Researcher: The starting design is a 63-residue minibinder against a DUF38 domain-containing protein from Caenorhabditis brenneri.

Target: MSPFLTKFEYALRSLKHQIAVQTLMIRPEHPDHVLAILPYLRPGYLEDILIDDGRVKADWKSDENVRKVEQIMQLDQWKQAEELYLQESLDMFPDEVFVQFKKYWILALSLSENQLTRIGFMFAESPIFEHCEFVVEGHDNYHLISSIGVPGPPAGIYRRVRHLMIPNTDKLLIFKVSGGEIKIDKQTRDIQ

Starting binder: MSFLDELLKELEELADKPNEAFFKDPDNPFLFVYIKTDPDDKENKKQFKKYPKTFRKLMKKSK

Co-folded model of the target and the binder:
């Protein structure tokens, strides 16, 4: 772990009181970088977490690091946050992260239809999901929602719209695409 | 004052009153931590909604 983060962790542990952080943004190179900070923040205050790509590719998918990401996801500080921002860091987390927050903002260099479909089903399973925005750079992304749900009417700038009904509920997910932007909202089903 | 002493001072200030701080590794400026500690400030909540866009632009320039 970097000497900077070791000193940061020591400083946080040395405070008389855990600080009430509203917003945490970090660019972790390793899951330990998140674990050096997040557990030492006062629980219940964190609203927004932004995870950016650290540019140095630790093997986040190794058995050890998968366990550390699972540790992060079990922290009260993590689970009590409202929104997760993933900036080029989507692949750092298992699909289960998509049942943990009300809102998501995700910047991705690329996104496959299979990936989006898996994430969409996690959102459908989540009792708390409200909204997600994907920004996928440099791509026309209309094809990404071509097989999910059923077609819906166009909505302003969103030329492709899909409705995914959530079984045994009166809810649906609305997927909308305009250029490199994909929006997903959970709404109560209209009678029609 | 040592780097650790300065870091402790800044973190204590964040704990005592509404503030924000941006901490960069002096040896690796790509490694940073940003902390904001103003849960009751309505104006800060407006500024927060702008952060993902501004942050994305900063990260693109630094790449």
């Amino acid at each position: 772990m970097s000497p900077f983060l070791t000193k940061f962790e020591y400083a946080l542990r040395s405070l008389k009181h855990q600080i009430a952080v509203q917003t945490l943004m970090i660019r972790p190179e390793h899951p330990d970088h998140v674990l050096a900070i997040l557990p030492y923040l006062r629980p219940g205050y964190l609203e927004d977490i932004l995870i950016d790509d650290g540019r140095v590719k630790a093997d986040w998918k190794s058995d050890e690091n998968v366990r550390k990401v699972e540790q992060i996801m079990q922290l009260d500080q993590w689970k009590q946050a409202e929104e997760l921002y993933l900036q080029e860091s989507l692949d750092m987390f298992p699909d289960e992260v998509f049942v943990q927050f009300k809102k998501y903002w995700i910047l991705a260099l690329s996104l496959s239809e299979n990936q989006l479909t898996r994430i969409g089903f996690m959102f459908a399973e989540s009792p708390i999901f409200e909204h997600c925005e994907f920004v996928v750079e440099g791509h026309d992304n209309y094809h990404l929602i071509s097989s999910i749900g059923v077609p819906g009417p166009p909505a302003g700038i969103y030329r492709r719209v899909r409705h995914l009904m959530i079984p045994n509920t009166d809810k649906l997910l609305i997927f909308k695409v305009s250029g490199g932007e994909i929006k997903i909202d959970k709404q109560t089903r209209d009678i029609q | 004052m040592s780097f650790l002493d300065e870091l402790l001072k800044e973190l204590e200030e964040l704990a005592d009153k509404p503030n924000e701080a941006f901490f960069k590794d002096p040896d690796n400026p790509f490694l940073f931590v940003y902390i904001k500690t103003d849960p009751d400030d309505k104006e800060n909540k407006k500024q927060f909604k702008k952060y993902p866009k501004t942050f994305r632009k900063l990260m693109k320039k630094s790449k």

How does it sit?

Modeller: Its second strand pairs with the target's backbone at Gln22, Thr23 and Met25. Its first helix lies against target Phe4, Phe8 and Ala11, while its later helices reach target Tyr85 and Trp105. These structures, and every verdict on binding, are computed rather than measured.

Researcher: Is the effect of R56P on affinity positive, negative or null?

Modeller: Null, as predicted, so the start remains the working design. Binder Arg56, in the third helix, rests on target Trp105, whereas proline finds no steady partner. That contact appears dispensable.

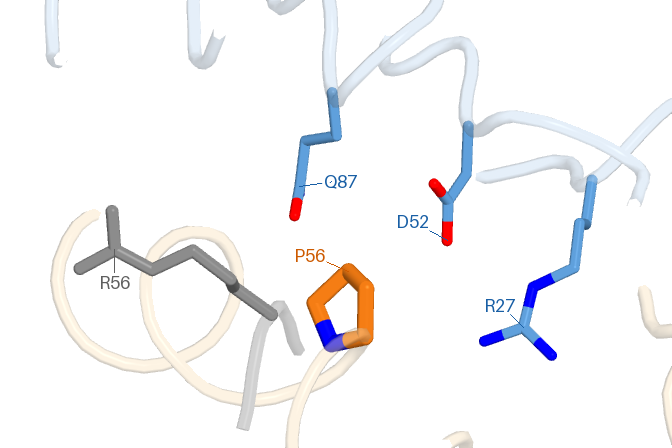
R56P near target Arg27, Asp52 and Gln87, with the old binder laid onto the new pose; the old side chain is gray, the new orange and target residues blue. Only one of the repeated predictions is pictured each time, with dashes for its possible hydrogen bonds; the description keeps to bonds found in a majority of the models.

Researcher: True or false: L7R/F48Y strengthens binding.

Modeller: False; predicted binding gets weaker. Binder Leu7 sits against target Phe8 and Ala11, and binder Phe48 against target Thr23, Asp48 and Tyr85. The candidate cannot be placed reliably. A charge in the first, nonpolar patch may be responsible, but neither swap is isolated.

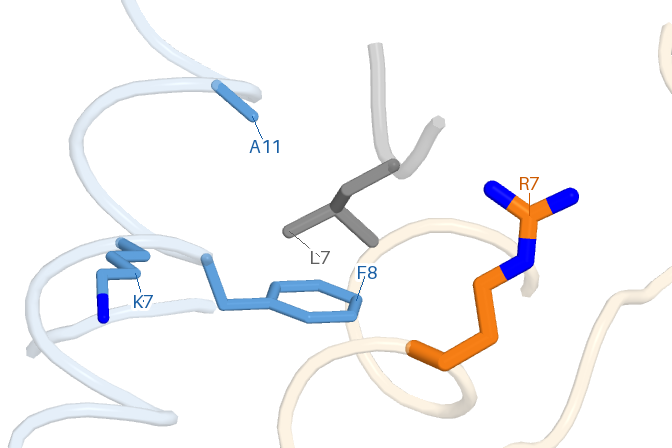
L7R laid onto the earlier pose, beside target Lys7, Phe8 and Ala11.

Researcher: What consequence does F32Y have for binding?

Modeller: Modelled binding becomes stronger, and this becomes the working design. On the binder's second strand, tyrosine keeps the ring's contacts with target Met25, Ile26 and Arg27. It adds a backbone hydrogen bond with target Arg27 and a hydrogen bond to target Asp52, whose carboxylate plausibly suits the new hydroxyl.

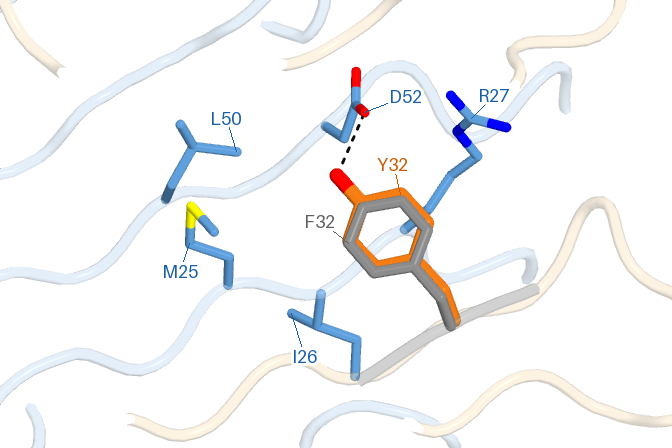
F32Y with target Met25, Ile26, Arg27 and Asp52.

Researcher: Describe the change in affinity from P52R.

Modeller: Predicted affinity falls, so proline stays. Binder Pro52, in a loop, touches target Trp105. Arginine also reaches target Leu50 and Tyr85, but binder Phe55 loses target Met25. The wider reach may not repay the loss of proline's rigidity and that packing.

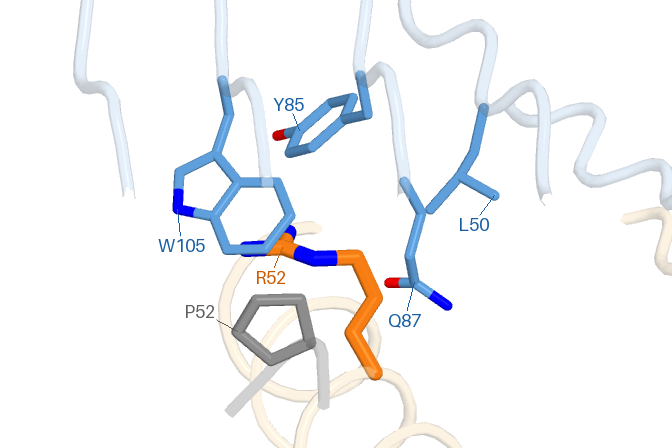
P52R with target Leu50, Tyr85, Gln87 and Trp105.

Researcher: Does L14E/P39A improve binding, or is it a liability?

Modeller: It's a large predicted liability, leaving no dependable pose. Binder Leu14, in the first helix, only grazes target Ile19, and the loop backbone at binder Pro39 hydrogen-bonds to target Gln22. Such modest contacts hardly explain the drop, and either swap could be responsible.

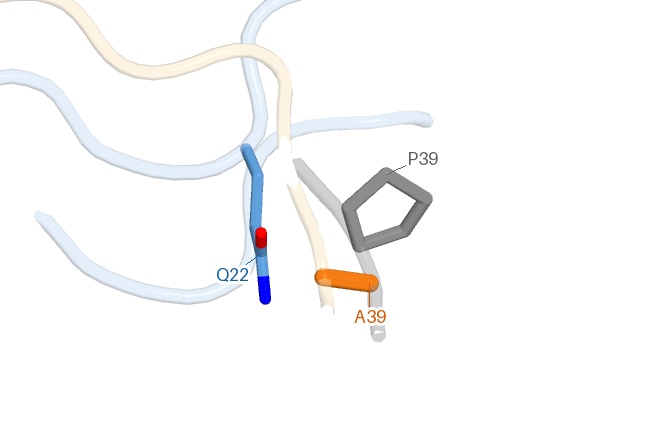
P39A with target Gln22.

Researcher: Does Y32F/P52V lose or gain affinity relative to the working design?

Modeller: Neither, by prediction, and it isn't kept. Binder position 32 gives up its hydrogen bond to target Asp52, and binder Val52 lacks proline's contact with target Trp105. The pose shifts, bringing binder Asp38 to target Gln22 and binder Asn44 to target Ala20, which may compensate.

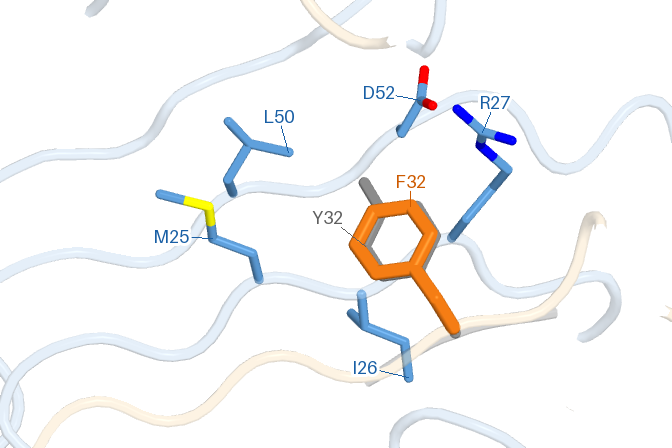
Y32F with target Met25, Ile26, Arg27 and Asp52.

Researcher: Is the effect of N28R/K36R positive, negative or null?

Modeller: Positive for predicted affinity, and both swaps join the working design. At binder loop position 28, a hydrogen bond to target Glu29 becomes a salt bridge. Binder Arg36 keeps lysine's backbone pairing with target Gln22 and Thr23. The charge pair is a plausible cause, though the swaps can't be credited separately.

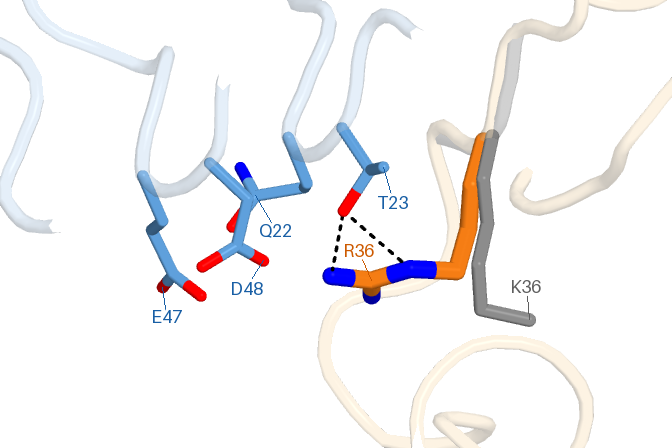
K36R with target Gln22, Thr23, Glu47 and Asp48.

Researcher: True or false: D38E/K45E strengthens binding.

Modeller: False; computed binding weakens, and both are dropped. Binder loop position 38 just brushes target Gln22 either way. Binder Lys45, in the second helix, forms a salt bridge with target Asp48, while glutamate holds no steady contact and may be repelled. Binder Lys49 also loses its bridge to target Glu83.

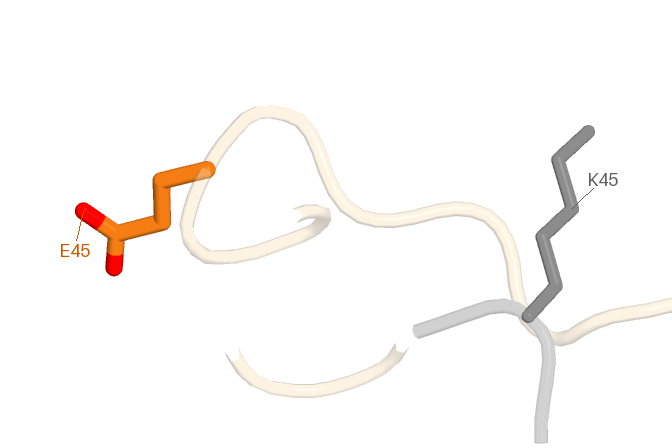
K45E, with the old binder laid onto the new pose.

Researcher: What does I35K do to binding?

Modeller: Predicted binding becomes far weaker. Binder Ile35, on the second strand, nestles against target Phe8 and Val21. With lysine, no trustworthy pose emerges, probably because burying a charge among those nonpolar side chains is costly.

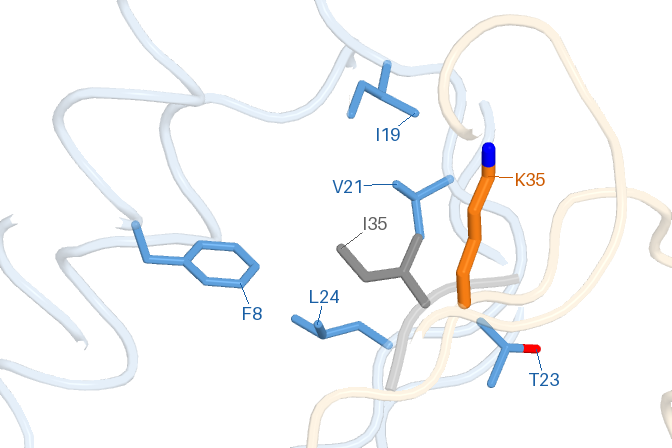
I35K laid onto the earlier pose, near target Phe8, Ile19 and Val21.

Researcher: Describe the change in affinity from L7H/L14Q.

Modeller: Predicted affinity falls sharply, and the candidate's placement is uncertain. Binder Leu7 covers target Phe8 and Ala11, and in the working design binder Leu14 now rests on target Ile19. Both swaps make the first helix's greasy face more polar, which likely suits that surface poorly.

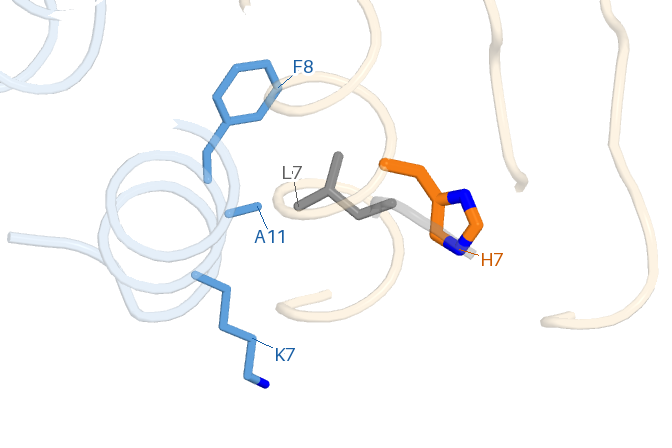
L7H laid onto the earlier pose, beside target Lys7, Phe8 and Ala11.

Researcher: Does L14N alone improve binding, or is it a liability?

Modeller: It's a severe predicted liability, again without a reliable pose. This isolates binder position 14. Asparagine is shorter, polar and less suited to helices than leucine, so it may undermine both the contact with target Ile19 and the helix itself.

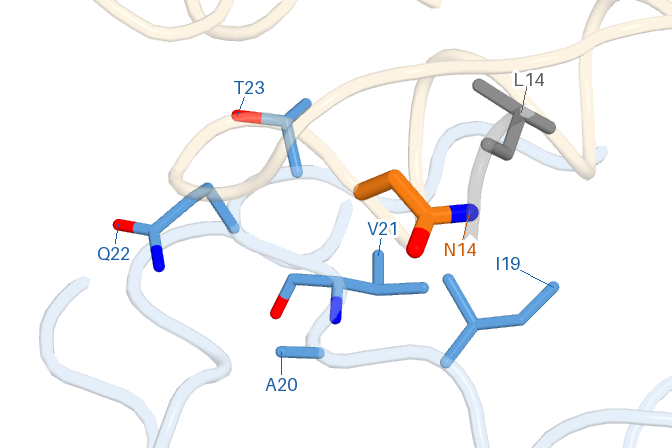
L14N laid onto the earlier pose, near target Ile19, Ala20 and Val21.

Researcher: Does D25S/R36N lose or gain affinity?

Modeller: Neither gain nor loss is predicted, so the working design stands. Binder Ser25 touches target Phe4 from its loop as aspartate does, and binder Asn36 retains the pairing with target Gln22 and Thr23. Those bonds use the backbone, which may explain the tolerance there.

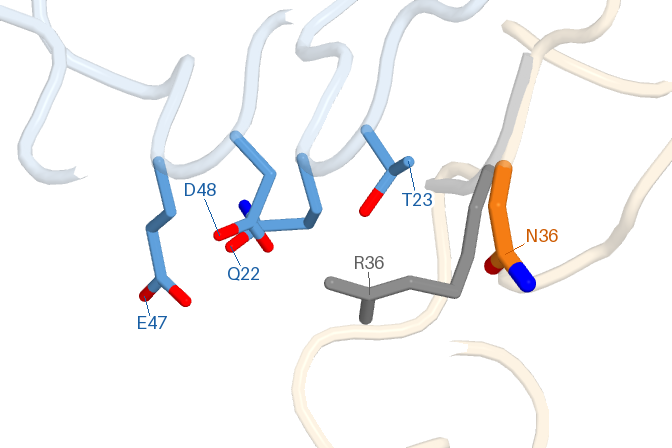
R36N with target Gln22, Thr23, Glu47 and Asp48.

Researcher: Is the effect of K45V positive, negative or null?

Modeller: Positive for modelled affinity, and valine enters the working design. Binder position 45 trades its salt bridge with target Asp48 for packing against target Thr23 and Met25. A compact nonpolar contact apparently serves better than lysine's charge pair, whereas glutamate offers neither.

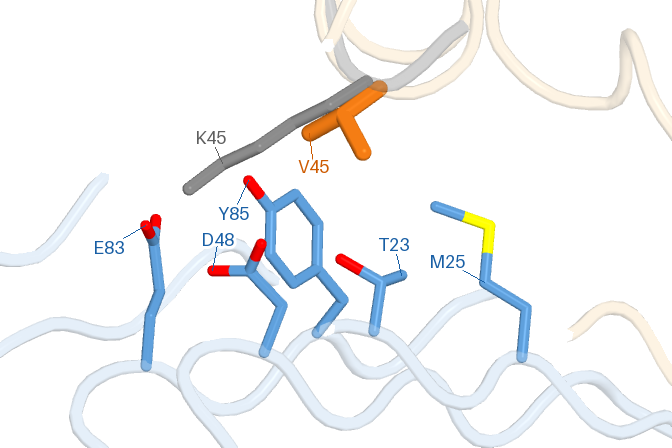
K45V with target Thr23, Met25 and Asp48.

Researcher: True or false: L7I/Y34F strengthens binding.

Modeller: False; predicted binding gets much weaker, and the pose shifts. Binder Ile7 loses leucine's hold on target Phe8 and Ala11. Binder Phe34 keeps its packing and backbone bond with target Met25 but leaves target Thr23. Shape may matter at binder position 7, though the lost tyrosine hydroxyl could contribute too.

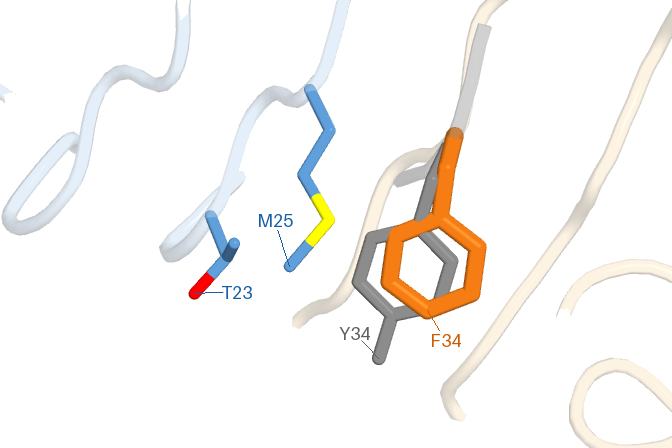
Y34F with target Thr23 and Met25.

Researcher: What consequence does Y34F/P52R have?

Modeller: Computed binding becomes far weaker. Binder Phe34 again keeps target Met25 without Thr23, and binder Arg52 lacks proline's contacts with target Trp105 and Leu107. The binder shifts, and its Phe3 comes away from target Phe4 and Lys7. This pair alone can't apportion the loss.

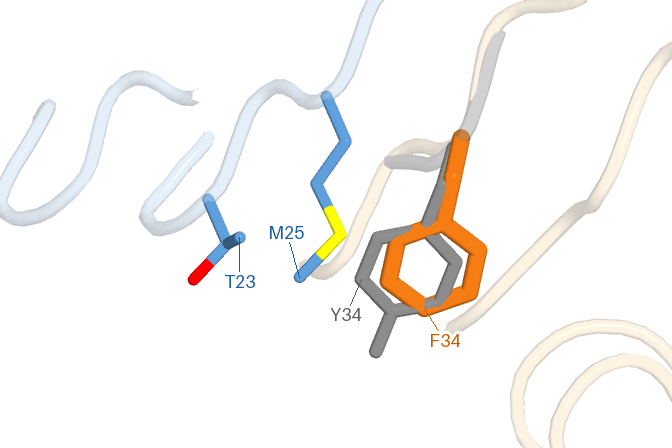
Y34F beside target Thr23 and Met25.

Researcher: Describe the change from P52R alone in this working design.

Modeller: Predicted affinity falls steeply, so a large loss doesn't require Y34F. Contact with target Trp105 and Leu107 goes, and the shifted binder's Phe3 and Leu4 lose target Lys7. Arginine sits differently than in the earlier P52R candidate, yet seems a poor fit for this loop in both.

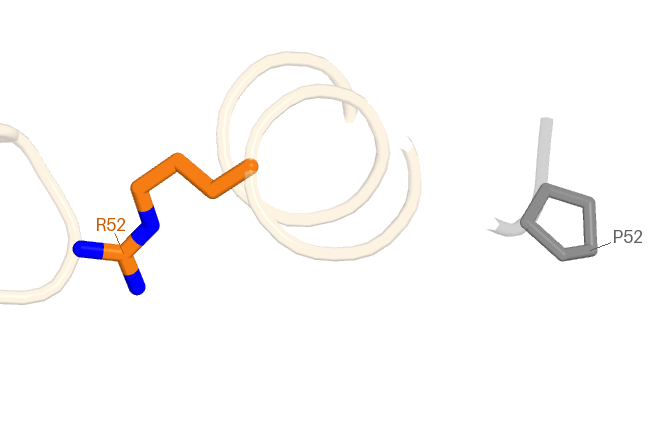
P52R, with the old binder laid onto the new pose.

Researcher: Which design is best overall?

Modeller: The one carrying N28R/F32Y/K36R/K45V. It is predicted to bind far better than the start, with a confidently modelled interface.

Final binder: MSFLDELLKELEELADKPNEAFFKDPDRPFLYVYIRTDPDDKENVKQFKKYPKTFRKLMKKSK

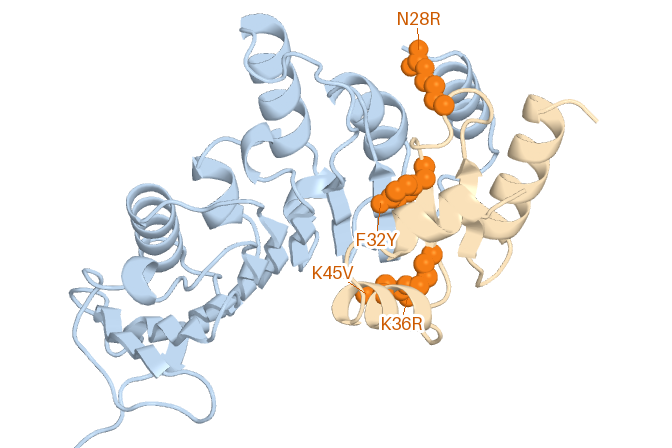
The final complex, target pale blue and binder pale orange, with side chains that differ from the start as orange spheres.

Researcher: What does this target want from a binder?

Modeller: The predictions favor a nonpolar face beside a paired strand. On the binder, that means leucines at 7 and 14 and isoleucine at 35, covering target Phe8, Ala11, Ile19 and Val21. Single swaps support 14 and 35, while the evidence for 7 comes only from pairs. Along the binder's strand, they favor backbone pairing at 32, 34 and 36, with Tyr32 reaching target Asp52, although reverting it alongside P52V is neutral.

Around that core, they favor binder Val45 against target Thr23 and Met25, and binder Pro52 against target Trp105 and Leu107. Binder Arg28 and Arg36 help as a pair, and in the final model they meet target Glu29 and target Glu47 and Asp48, respectively. Binder positions 25, 36 and 56 nevertheless tolerate some change. The predictions argue against polar or charged residues on the binder's nonpolar face, arginine at 52 and, less certainly, isoleucine at 7 or an acid at 45.